Scientist: The target is the TRAM domain of RimO, the ribosomal protein uS12 methylthiotransferase from Carboxydothermus hydrogenoformans.

Target sequence: KALVGKKIPVIVEKKIRGENLYLGRTYMDAPEIDGIIEIKAEKRLKKGQIINVLITDYDIYDLKGEFIN

Starting antibody Fv: VH: QVQLPESGPRLVKPSETLSLTCSVSGESISEFLLWWTWIRQHPGKGLEWIGNINYSGNTHYSPSLKTRLTISIDTSKNQFYLRLNSATAADTAVYYCARIQINYSRELRKWLGMDVWGQGTTVTVSS VL: DIVMTQSPLSLPVTPGEPASISCRSSQSVVDSNGRNFLDWYLQKPGQSPQLLIYLASYRASGVPDRFSGSGSGTYFTLKISRVEAEDVGVYYCMQSRKLPLTFGQGTKVEIK

Here is the predicted structure of the unmutated complex.
């Protein structure tokens, strides 16, 4: 919702097979923004890694974003 | 095999609380890609979404019911619940629980709908 | 709310012939990645609804290939290439792009 255009910390959960896409969840103490994030990344990421993601879109059940660093 | 039997009182008096349980078997309710959903269907009418909940307790509620509605989850019992306060005859319906499984693939870009449904339970609100 | 409008609401069919149901949404149900969040469900007499089609055009597991979905944005079609007796029931479209999740009114398919 209001998160589009914001950079947030995300925990990487798994890689989507055959893509430069990952699934993660928000790394925050505030449960109202806890959710699933679809992450586009050119760089290989590891499960459990904490990354910064620029939020670019949203759906009912997930956010979409791009790996920054 | 995943199953979602609904249970609870079949007759509710007006002004009382309608309470239902969905018992999940065949998988864990706490998987983070799953949402657990309540749907109802009034006699001779179509389907109406009530709300849903995920493993961490995040909820979405139908705006028309939100002021009377609570959906909750108990991961230790593998169950999720519907409470609808101040019941009226308009709440008479068949109530279903259903599962939404979220899947991702670039080639398919899948976002599954309600792929598993309970058998439904009829609740009558009658004075 | 996104209003889902189905046509026709009643569809008498002859077995072996094709059938077509349309669904129109009051707002776009497509996301920024081009996915159309539109499902089709069938409720056979006396049964719970069952998922037929998700993301406008993908058949759910076990759904025969005589069922196909198409469309984009605000207009969608479910087609049955050759209707069988077991296909009778009420067909619903549903959008999941925005809350609240909303269904069409249903299209009752029955043998004439």
């Amino acid at each position: 919702k209001a998160l589009v255009g914001k950079k947030i910390p995300v925990i990487v959960e798994k890689k989507i097979r055959g893509e430069n896409l990952y699934l993660g969840r928000t790394y925050m103490d505030a449960p109202e923004i806890d959710g699933i994030i679809e992450i586009k990344a050119e760089k290989r990421l590891k499960k459990g890694q904490i990354i910064n993601v620029l939020i670019t879109d949203y759906d009912i059940y997930d956010l979409k974003g791009e790996f920054i660093n | 095999q995943v199953q979602l039997p609904e249970s609870g009182p079949r007759l509710v008096k007006p002004s009382e609380t309608l309470s239902l349980t969905c018992s999940v078997s065949g998988e864990s309710i706490s998987e983070f890609l799953l949402w657990w959903t309540w749907i109802r269907q009034h006699p001779g009418k179509g389907l109406e979404w009530i709300g849903n909940i995920n493993y961490s307790g995040n909820t979405h509620y139908s705006p028309s019911l939100k002021t009377r509605l609570t959906i909750s989850i108990d991961t230790s019992k593998n169950q999720f619940y519907l409470r609808l306060n101040s019941a009226t005859a308009a709440d008479t319906a068949v109530y279903y629980c259903a599962r939404i499984q979220i899947n991702y693939s670039r080639e398919l870009r899948k976002w599954l709908g309600m792929d598993v449904w309970g058998q439904g339970t009829t609740v009558t609100v009658s004075s | 709310d996104i209003v889902m409008t189905q046509s026709p609401l009643s569809l008498p069919v002859t077995p072996g012939e094709p059938a077509s149901i349309s669904c129109r949404s009051s707002q776009s149900v497509v996301d920024s990645n081009g996915r159309n969040f539109l499902d089709w469900y069938l409720q056979k007499p006396g049964q719970s609804p069952q998922l037929l089609i998700y993301l406008a055009s993908y058949r759910a597991s076990g759904v025969p290939d005589r069922f196909s979905g198409s469309g984009s944005g605000t207009y969608f079609t479910l087609k049955i290439s050759r209707v069988e007796a077991e296909d009778v029931g009420v067909y619903y479209c549903m959008q999941s792009r925005k809350l609240p999740l909303t269904f069409g009114q249903g299209t009752k398919v029955e043998i004439k």

All structures and binding effects here come from computational prediction, not laboratory measurement.

Numbering sequentially along the heavy (H:) and light (L:) chains, the first round changes H:Ile100 to Ser, L:Arg35 to Gly and L:Ser96 to Thr. The starting design, our reference, has no reliable pose to show their contacts. What is the expected outcome?

Colleague: Likely comparable, so the reference stays. L:Thr96 grazes target Ile60, and the other two make no lasting contact.

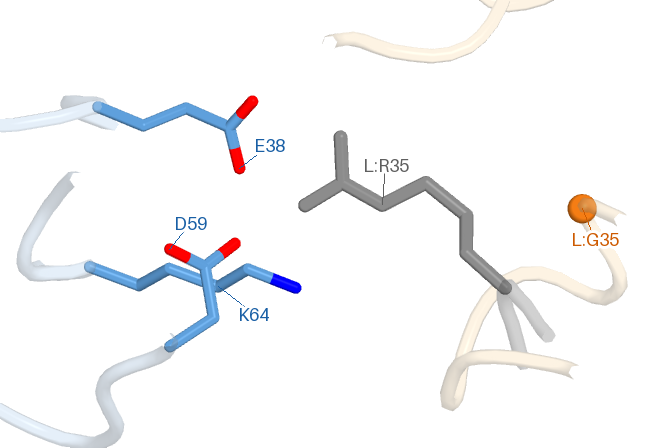
L:Arg35 to Gly, old side chain in gray and new in orange, with target Glu38, Asp59 and Lys64 in blue. Throughout, dashed lines are the polar contacts of just the one model drawn; the description keeps to bonds found in a majority of the models.

Scientist: Next is L:Asn33 to Asp in CDR-L1, with no known partner. Suppose I say it impairs recognition. True?

Colleague: Not true; predicted recognition stays steady. The added negative charge brings no clear pose and is not kept.

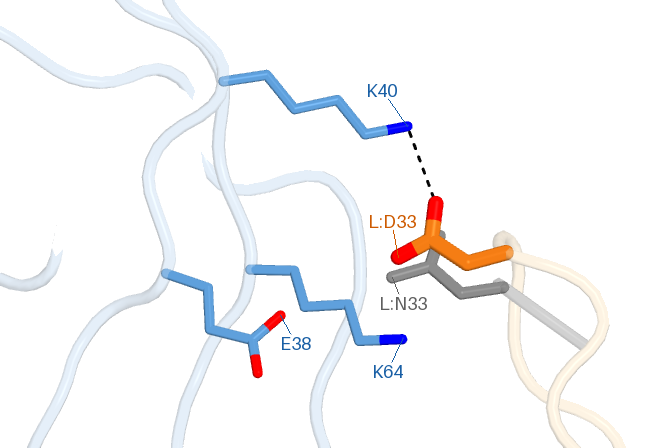
L:Asn33 to Asp, with target Glu38, Lys40 and Lys64.

Scientist: Are H:Asn52 to Tyr in CDR-H2 and H:Tyr104 to Leu in CDR-H3 a gain or a loss? Their original contacts are unknown.

Colleague: A predicted loss, so both are dropped. Without a dependable pose, the cause is unclear.

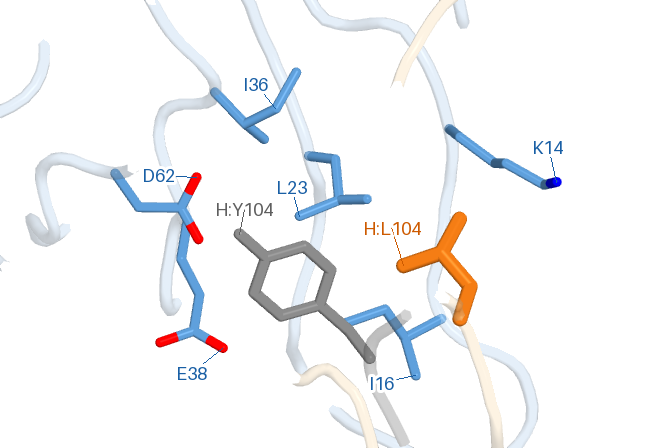
H:Tyr104 to Leu, with target Ile16, Leu23, Ile36 and Asp62.

Scientist: Tighter or looser after H:Tyr55 to Asn, L:Ser96 to Tyr and L:Leu99 to Ile, also lacking known contacts?

Colleague: Neither is expected. Removing a ring from CDR-H2 and adding one to CDR-L3 leaves the docking uncertain and the reference in place.

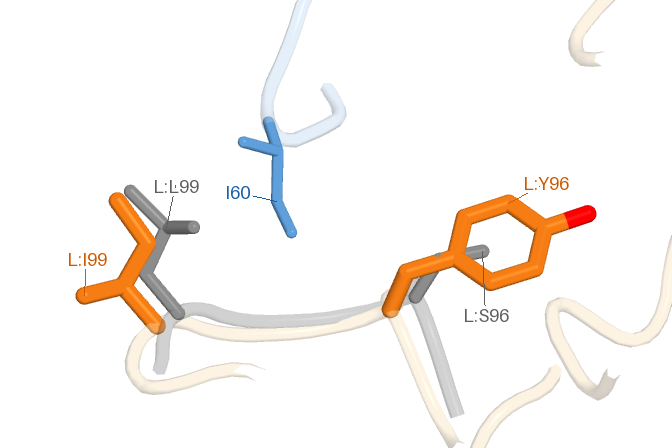
L:Leu99 to Ile and L:Ser96 to Tyr, with target Ile60.

Scientist: What is expected from L:Asp31 to Glu and L:Leu99 to Trp, whose partners are undefined?

Colleague: Likely comparable to the reference, which stands. The longer acid and bulkier side chain do not settle the pose.

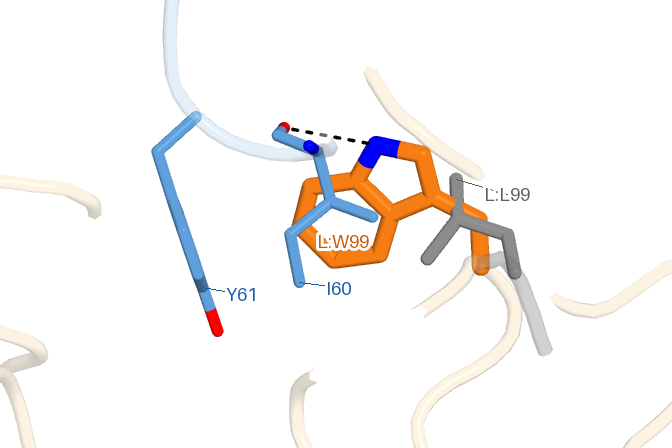
L:Leu99 to Trp, with target Ile60 and Tyr61.

Scientist: H:Leu33 to Ser, L:Arg35 to Asn and L:Arg97 to Tyr, again without established contacts, would impair recognition. True?

Colleague: True, as predicted, and they are discarded. A hydrophobic side chain and two positive charges go, but no trustworthy pose shows which matters.

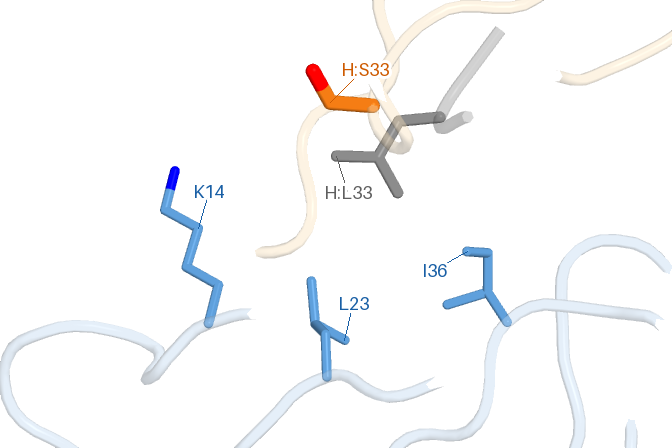
H:Leu33 to Ser, with target Lys14, Leu23 and Ile36.

Scientist: Gain or loss for L:Leu101 to Phe in CDR-L3, where the contacts are unresolved?

Colleague: A wash in the prediction. The ring leaves the placement in doubt, and leucine stays.

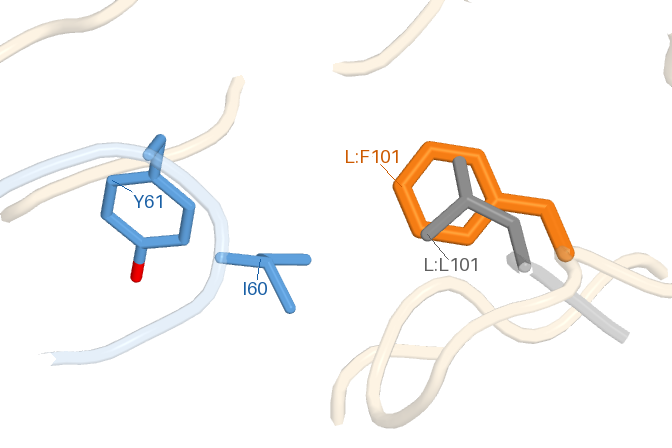
L:Leu101 to Phe, with target Ile60 and Tyr61.

Scientist: H:His60, in CDR-H2, has no assignable partner. Tighter or looser after H:His60 to Lys?

Colleague: Predicted tighter, and this becomes the reference. A credible pose emerges, with the lysine brushing target Ile60 and Tyr61. Its positive charge may suit that acid-flanked loop, though such light contact hardly explains the gain.

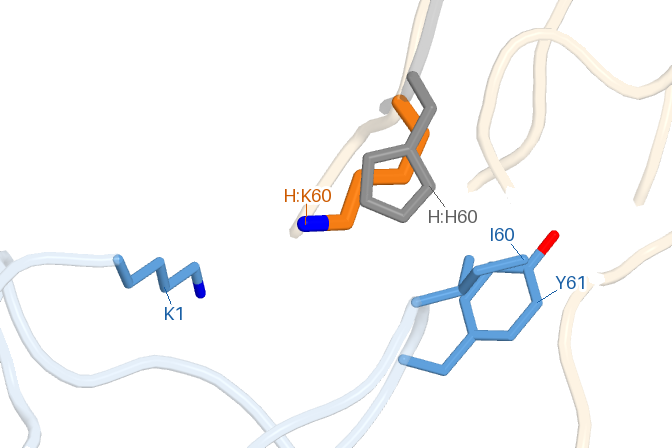
H:His60 to Lys, with target Ile60 and Tyr61.

Scientist: H:Phe32, in CDR-H1, rests against target Glu13, Leu23 and Ile36. What is expected from H:Phe32 to His?

Colleague: Likely impaired, so phenylalanine stays. The pose becomes unreliable, probably because a smaller, more polar ring suits the hydrophobic Leu23 and Ile36 less well.

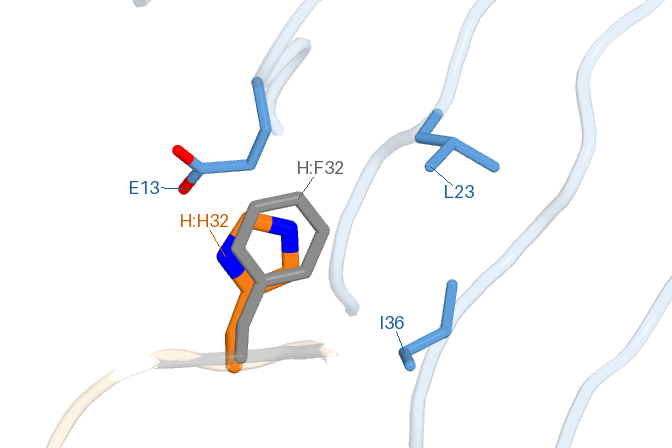
H:Phe32 to His, overlaid on the earlier pose, with target Glu13, Leu23 and Ile36.

Scientist: In CDR-H3, H:Glu107 has no stable contact, while H:Lys110 forms salt bridges with target Asp59 and Asp62. H:Glu107 to Trp with H:Lys110 to Asn would impair recognition. True?

Colleague: True, the predicted loss is large, and we keep neither. The docking turns uncertain. Neutral asparagine cannot replace those salt bridges, a plausible cause, though the tryptophan may contribute.

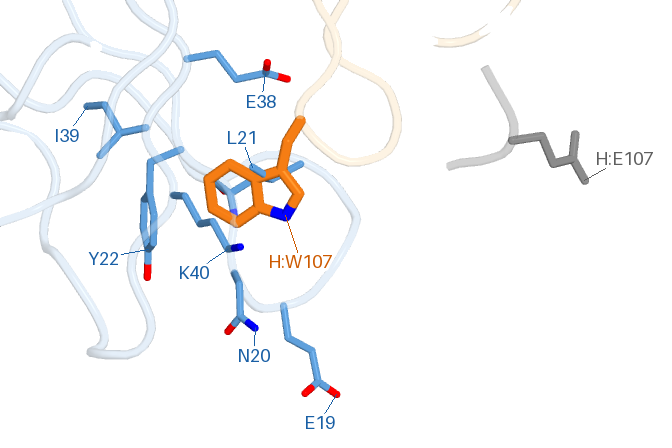
H:Glu107 to Trp, overlaid on the earlier pose, with target Glu19, Leu21, Tyr22 and Glu38.

Scientist: Take H:Phe32 to Lys, H:Ser105 to Glu and H:Leu112 to Ile. The phenylalanine covers target Glu13, Leu23 and Ile36, the serine has no regular partner, and the leucine meets target Tyr61. Gain or loss?

Colleague: A predicted loss, leaving the reference unchanged. No clear pose survives. A charge on that hydrophobic patch seems unfavorable, echoing the histidine result, but the other substitutions could share the blame.

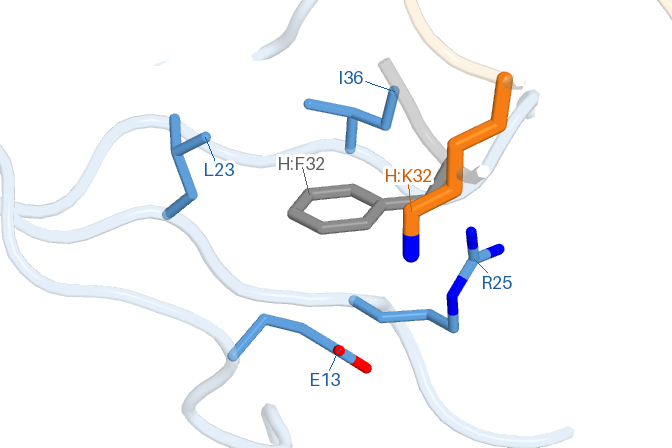
H:Phe32 to Lys, with target Glu13, Leu23, Arg25 and Ile36.

Scientist: H:Leu33 lies against target Leu23 and Ile36, H:Leu112 against Tyr61, and L:Leu99 against Ile60. Tighter or looser after H:Leu33 to Asn, H:Leu112 to Val and L:Leu99 to Asp?

Colleague: Predicted looser, with no reliable pose, so the leucines stay. Making these side chains smaller or polar probably sacrifices hydrophobic packing.

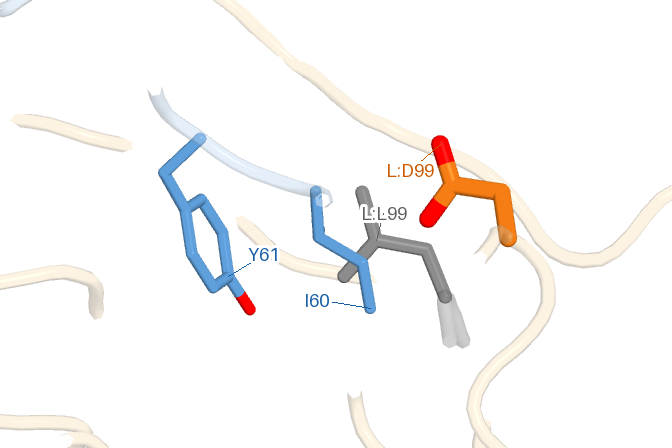
L:Leu99 to Asp, with target Ile60 and Tyr61.

Scientist: What about H:Tyr104 to Phe, H:Ser105 to Lys and L:Ser96 to Thr? The tyrosine contacts target Ile16 and Leu23 and hydrogen-bonds to Asp62. H:Ser105 holds nothing steadily, and L:Ser96 skims target Ile60.

Colleague: Likely impaired, and not carried forward. The pose is again doubtful. Phenylalanine lacks the hydroxyl that bonds to Asp62, which may matter, although it is not tested alone.

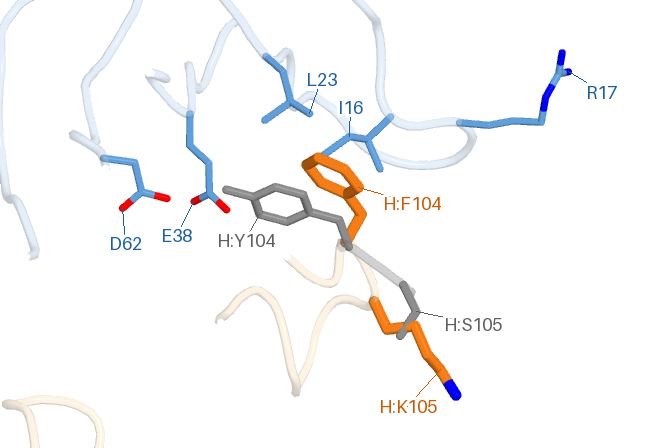
H:Tyr104 to Phe and H:Ser105 to Lys, with target Ile16, Leu23 and Asp62.

Scientist: H:Trp35, in CDR-H1, leans on target Tyr61; H:Ser56 and L:Arg35 lack steady contacts. H:Trp35 to Arg, H:Ser56 to Gly and L:Arg35 to Lys would impair recognition. True?

Colleague: Not true; predicted recognition improves greatly, giving a new reference. H:Arg35 still packs against Tyr61 and adds a hydrogen bond to its backbone, while the other two remain unengaged. Elsewhere, H:Asn54 bonds to the backbone of target Asp34, H:Tyr104 reaches Ile36, and H:Arg106 meets Gly18. Arginine's ability to both pack and donate hydrogen bonds may help, but the credit belongs to the set.

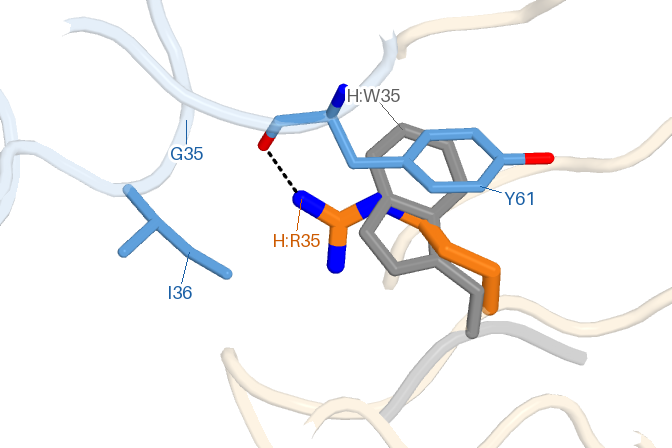
H:Trp35 to Arg, with target Gly35, Ile36 and Tyr61.

Scientist: Gain or loss for H:Leu33 to Gln, H:Asn54 to Asp and H:Tyr104 to Met? The leucine touches target Ile36, and the asparagine bonds to Asp34's backbone. The tyrosine covers Ile16, Leu23 and Ile36 and bonds to Asp62.

Colleague: A large predicted loss, with no dependable pose, so all are rejected. Glutamine is polar, aspartate brings a like charge toward Asp34, and methionine lacks both ring and hydroxyl. Any of these could hurt.

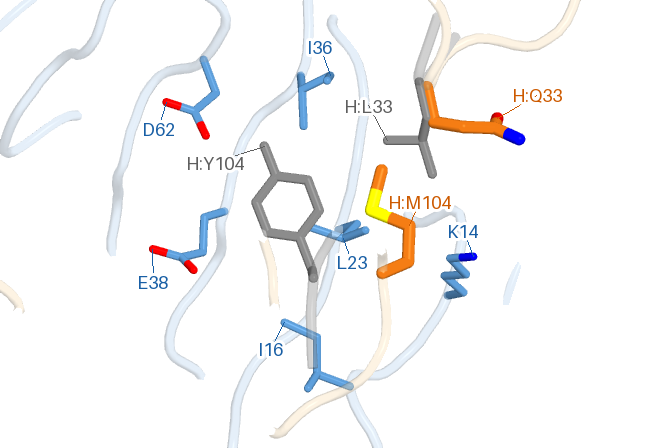
H:Tyr104 to Met and H:Leu33 to Gln, overlaid on the earlier pose, with target Ile16, Leu23, Ile36 and Asp62.

Scientist: H:Arg106 sits against target Gly18 and Glu19, and L:Leu101 just reaches Ile60 and Tyr61. Tighter or looser after H:Arg106 to Ala and L:Leu101 to His?

Colleague: Predicted tighter, so both join the reference. H:Ala106 still touches Glu19, and L:His101 packs against and hydrogen-bonds to Tyr61. H:Lys60 gains a bond to Ile60's backbone, H:Phe32 picks up Leu23, and L:Asp31 is no longer close to the like-charged Asp59. H:Ile100 loses its packing on Tyr61, and L:Ser32 its bond to target Lys64. A polar ring may suit Tyr61, since phenylalanine changed little here, but that was in a different background, and the alanine may also help.

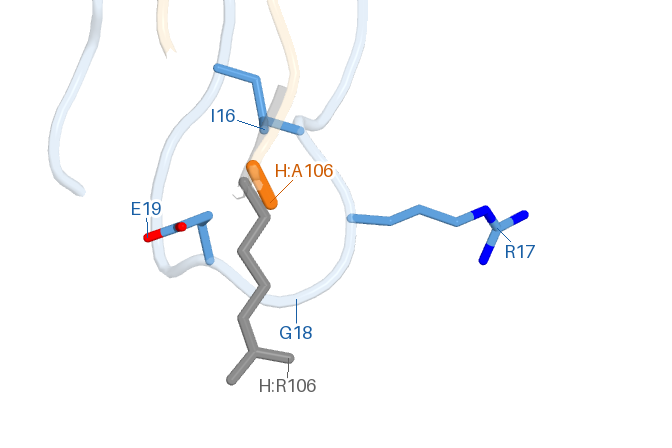
H:Arg106 to Ala, with target Ile16, Arg17, Gly18 and Glu19.

Scientist: H:Leu34 has no consistent partner, and H:Lys110 pairs with target Asp59 and Asp62. What is expected from H:Leu34 to Tyr and H:Lys110 to Arg?

Colleague: Likely comparable, so the reference holds. The tyrosine finds no steady contact, while arginine keeps both salt bridges and adds packing, suggesting either positive residue serves. Losing H:Arg35's salt bridge and H:Asn58's packing, both with target Asp34, may offset that addition.

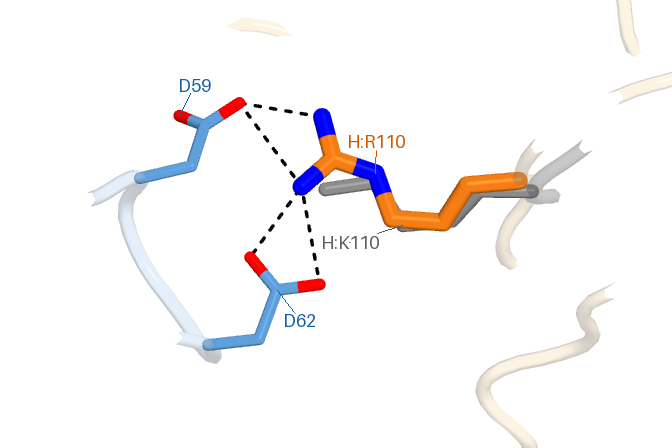
H:Lys110 to Arg, with target Asp59 and Asp62.

Scientist: Which design comes out best overall?

Colleague: The one carrying H:Trp35 to Arg, H:Ser56 to Gly, H:His60 to Lys, H:Arg106 to Ala, L:Arg35 to Lys and L:Leu101 to His. It is predicted to bind far better than the start, with moderate confidence in the interface.

Final sequence: VH: QVQLPESGPRLVKPSETLSLTCSVSGESISEFLLRWTWIRQHPGKGLEWIGNINYGGNTKYSPSLKTRLTISIDTSKNQFYLRLNSATAADTAVYYCARIQINYSAELRKWLGMDVWGQGTTVTVSS VL: DIVMTQSPLSLPVTPGEPASISCRSSQSVVDSNGKNFLDWYLQKPGQSPQLLIYLASYRASGVPDRFSGSGSGTYFTLKISRVEAEDVGVYYCMQSRKLPHTFGQGTKVEIK

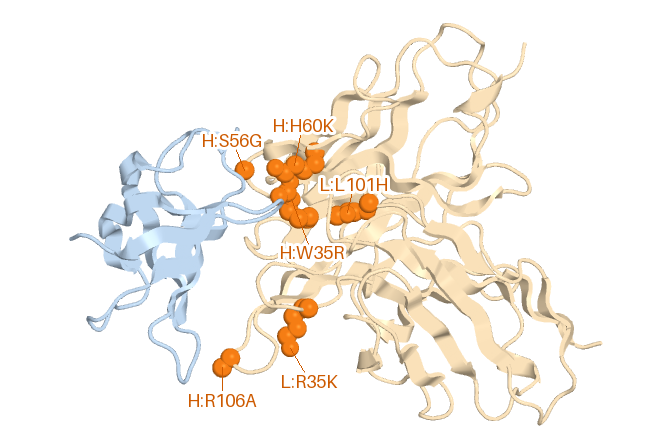
The final complex, target in pale blue and binder in pale orange, with side chains changed from the start as orange spheres.

Scientist: What does this target want from a binder?

Colleague: The predictions favor surrounding target Tyr61 with side chains that both pack and hydrogen-bond, such as H:Arg35, H:Asn52, H:Lys60 and L:His101, backed by the hydrophobic H:Ile102 and H:Leu112. L:Leu99 covers neighboring Ile60.

The patch at target Leu23 and Ile36 favors hydrophobic cover from H:Phe32, H:Leu33 and H:Tyr104, whose hydroxyl also reaches Asp62. The target's acids favor positive partners: lysine or arginine at H:110 for Asp59 and Asp62, L:Arg97 for Asp59, H:Arg109 for Glu38, and H:Arg35 for Asp34. Neutral H:Asn54 and H:Asn58 bond to the backbone at target Asp34 and Pro31.

The predictions argue against polar replacements at H:32 or H:33, replacing H:Tyr104, neutralizing H:110, or placing acids at H:54 or L:99. Only the H:32 warning has a single substitution behind it; the rest are inferred from combinations.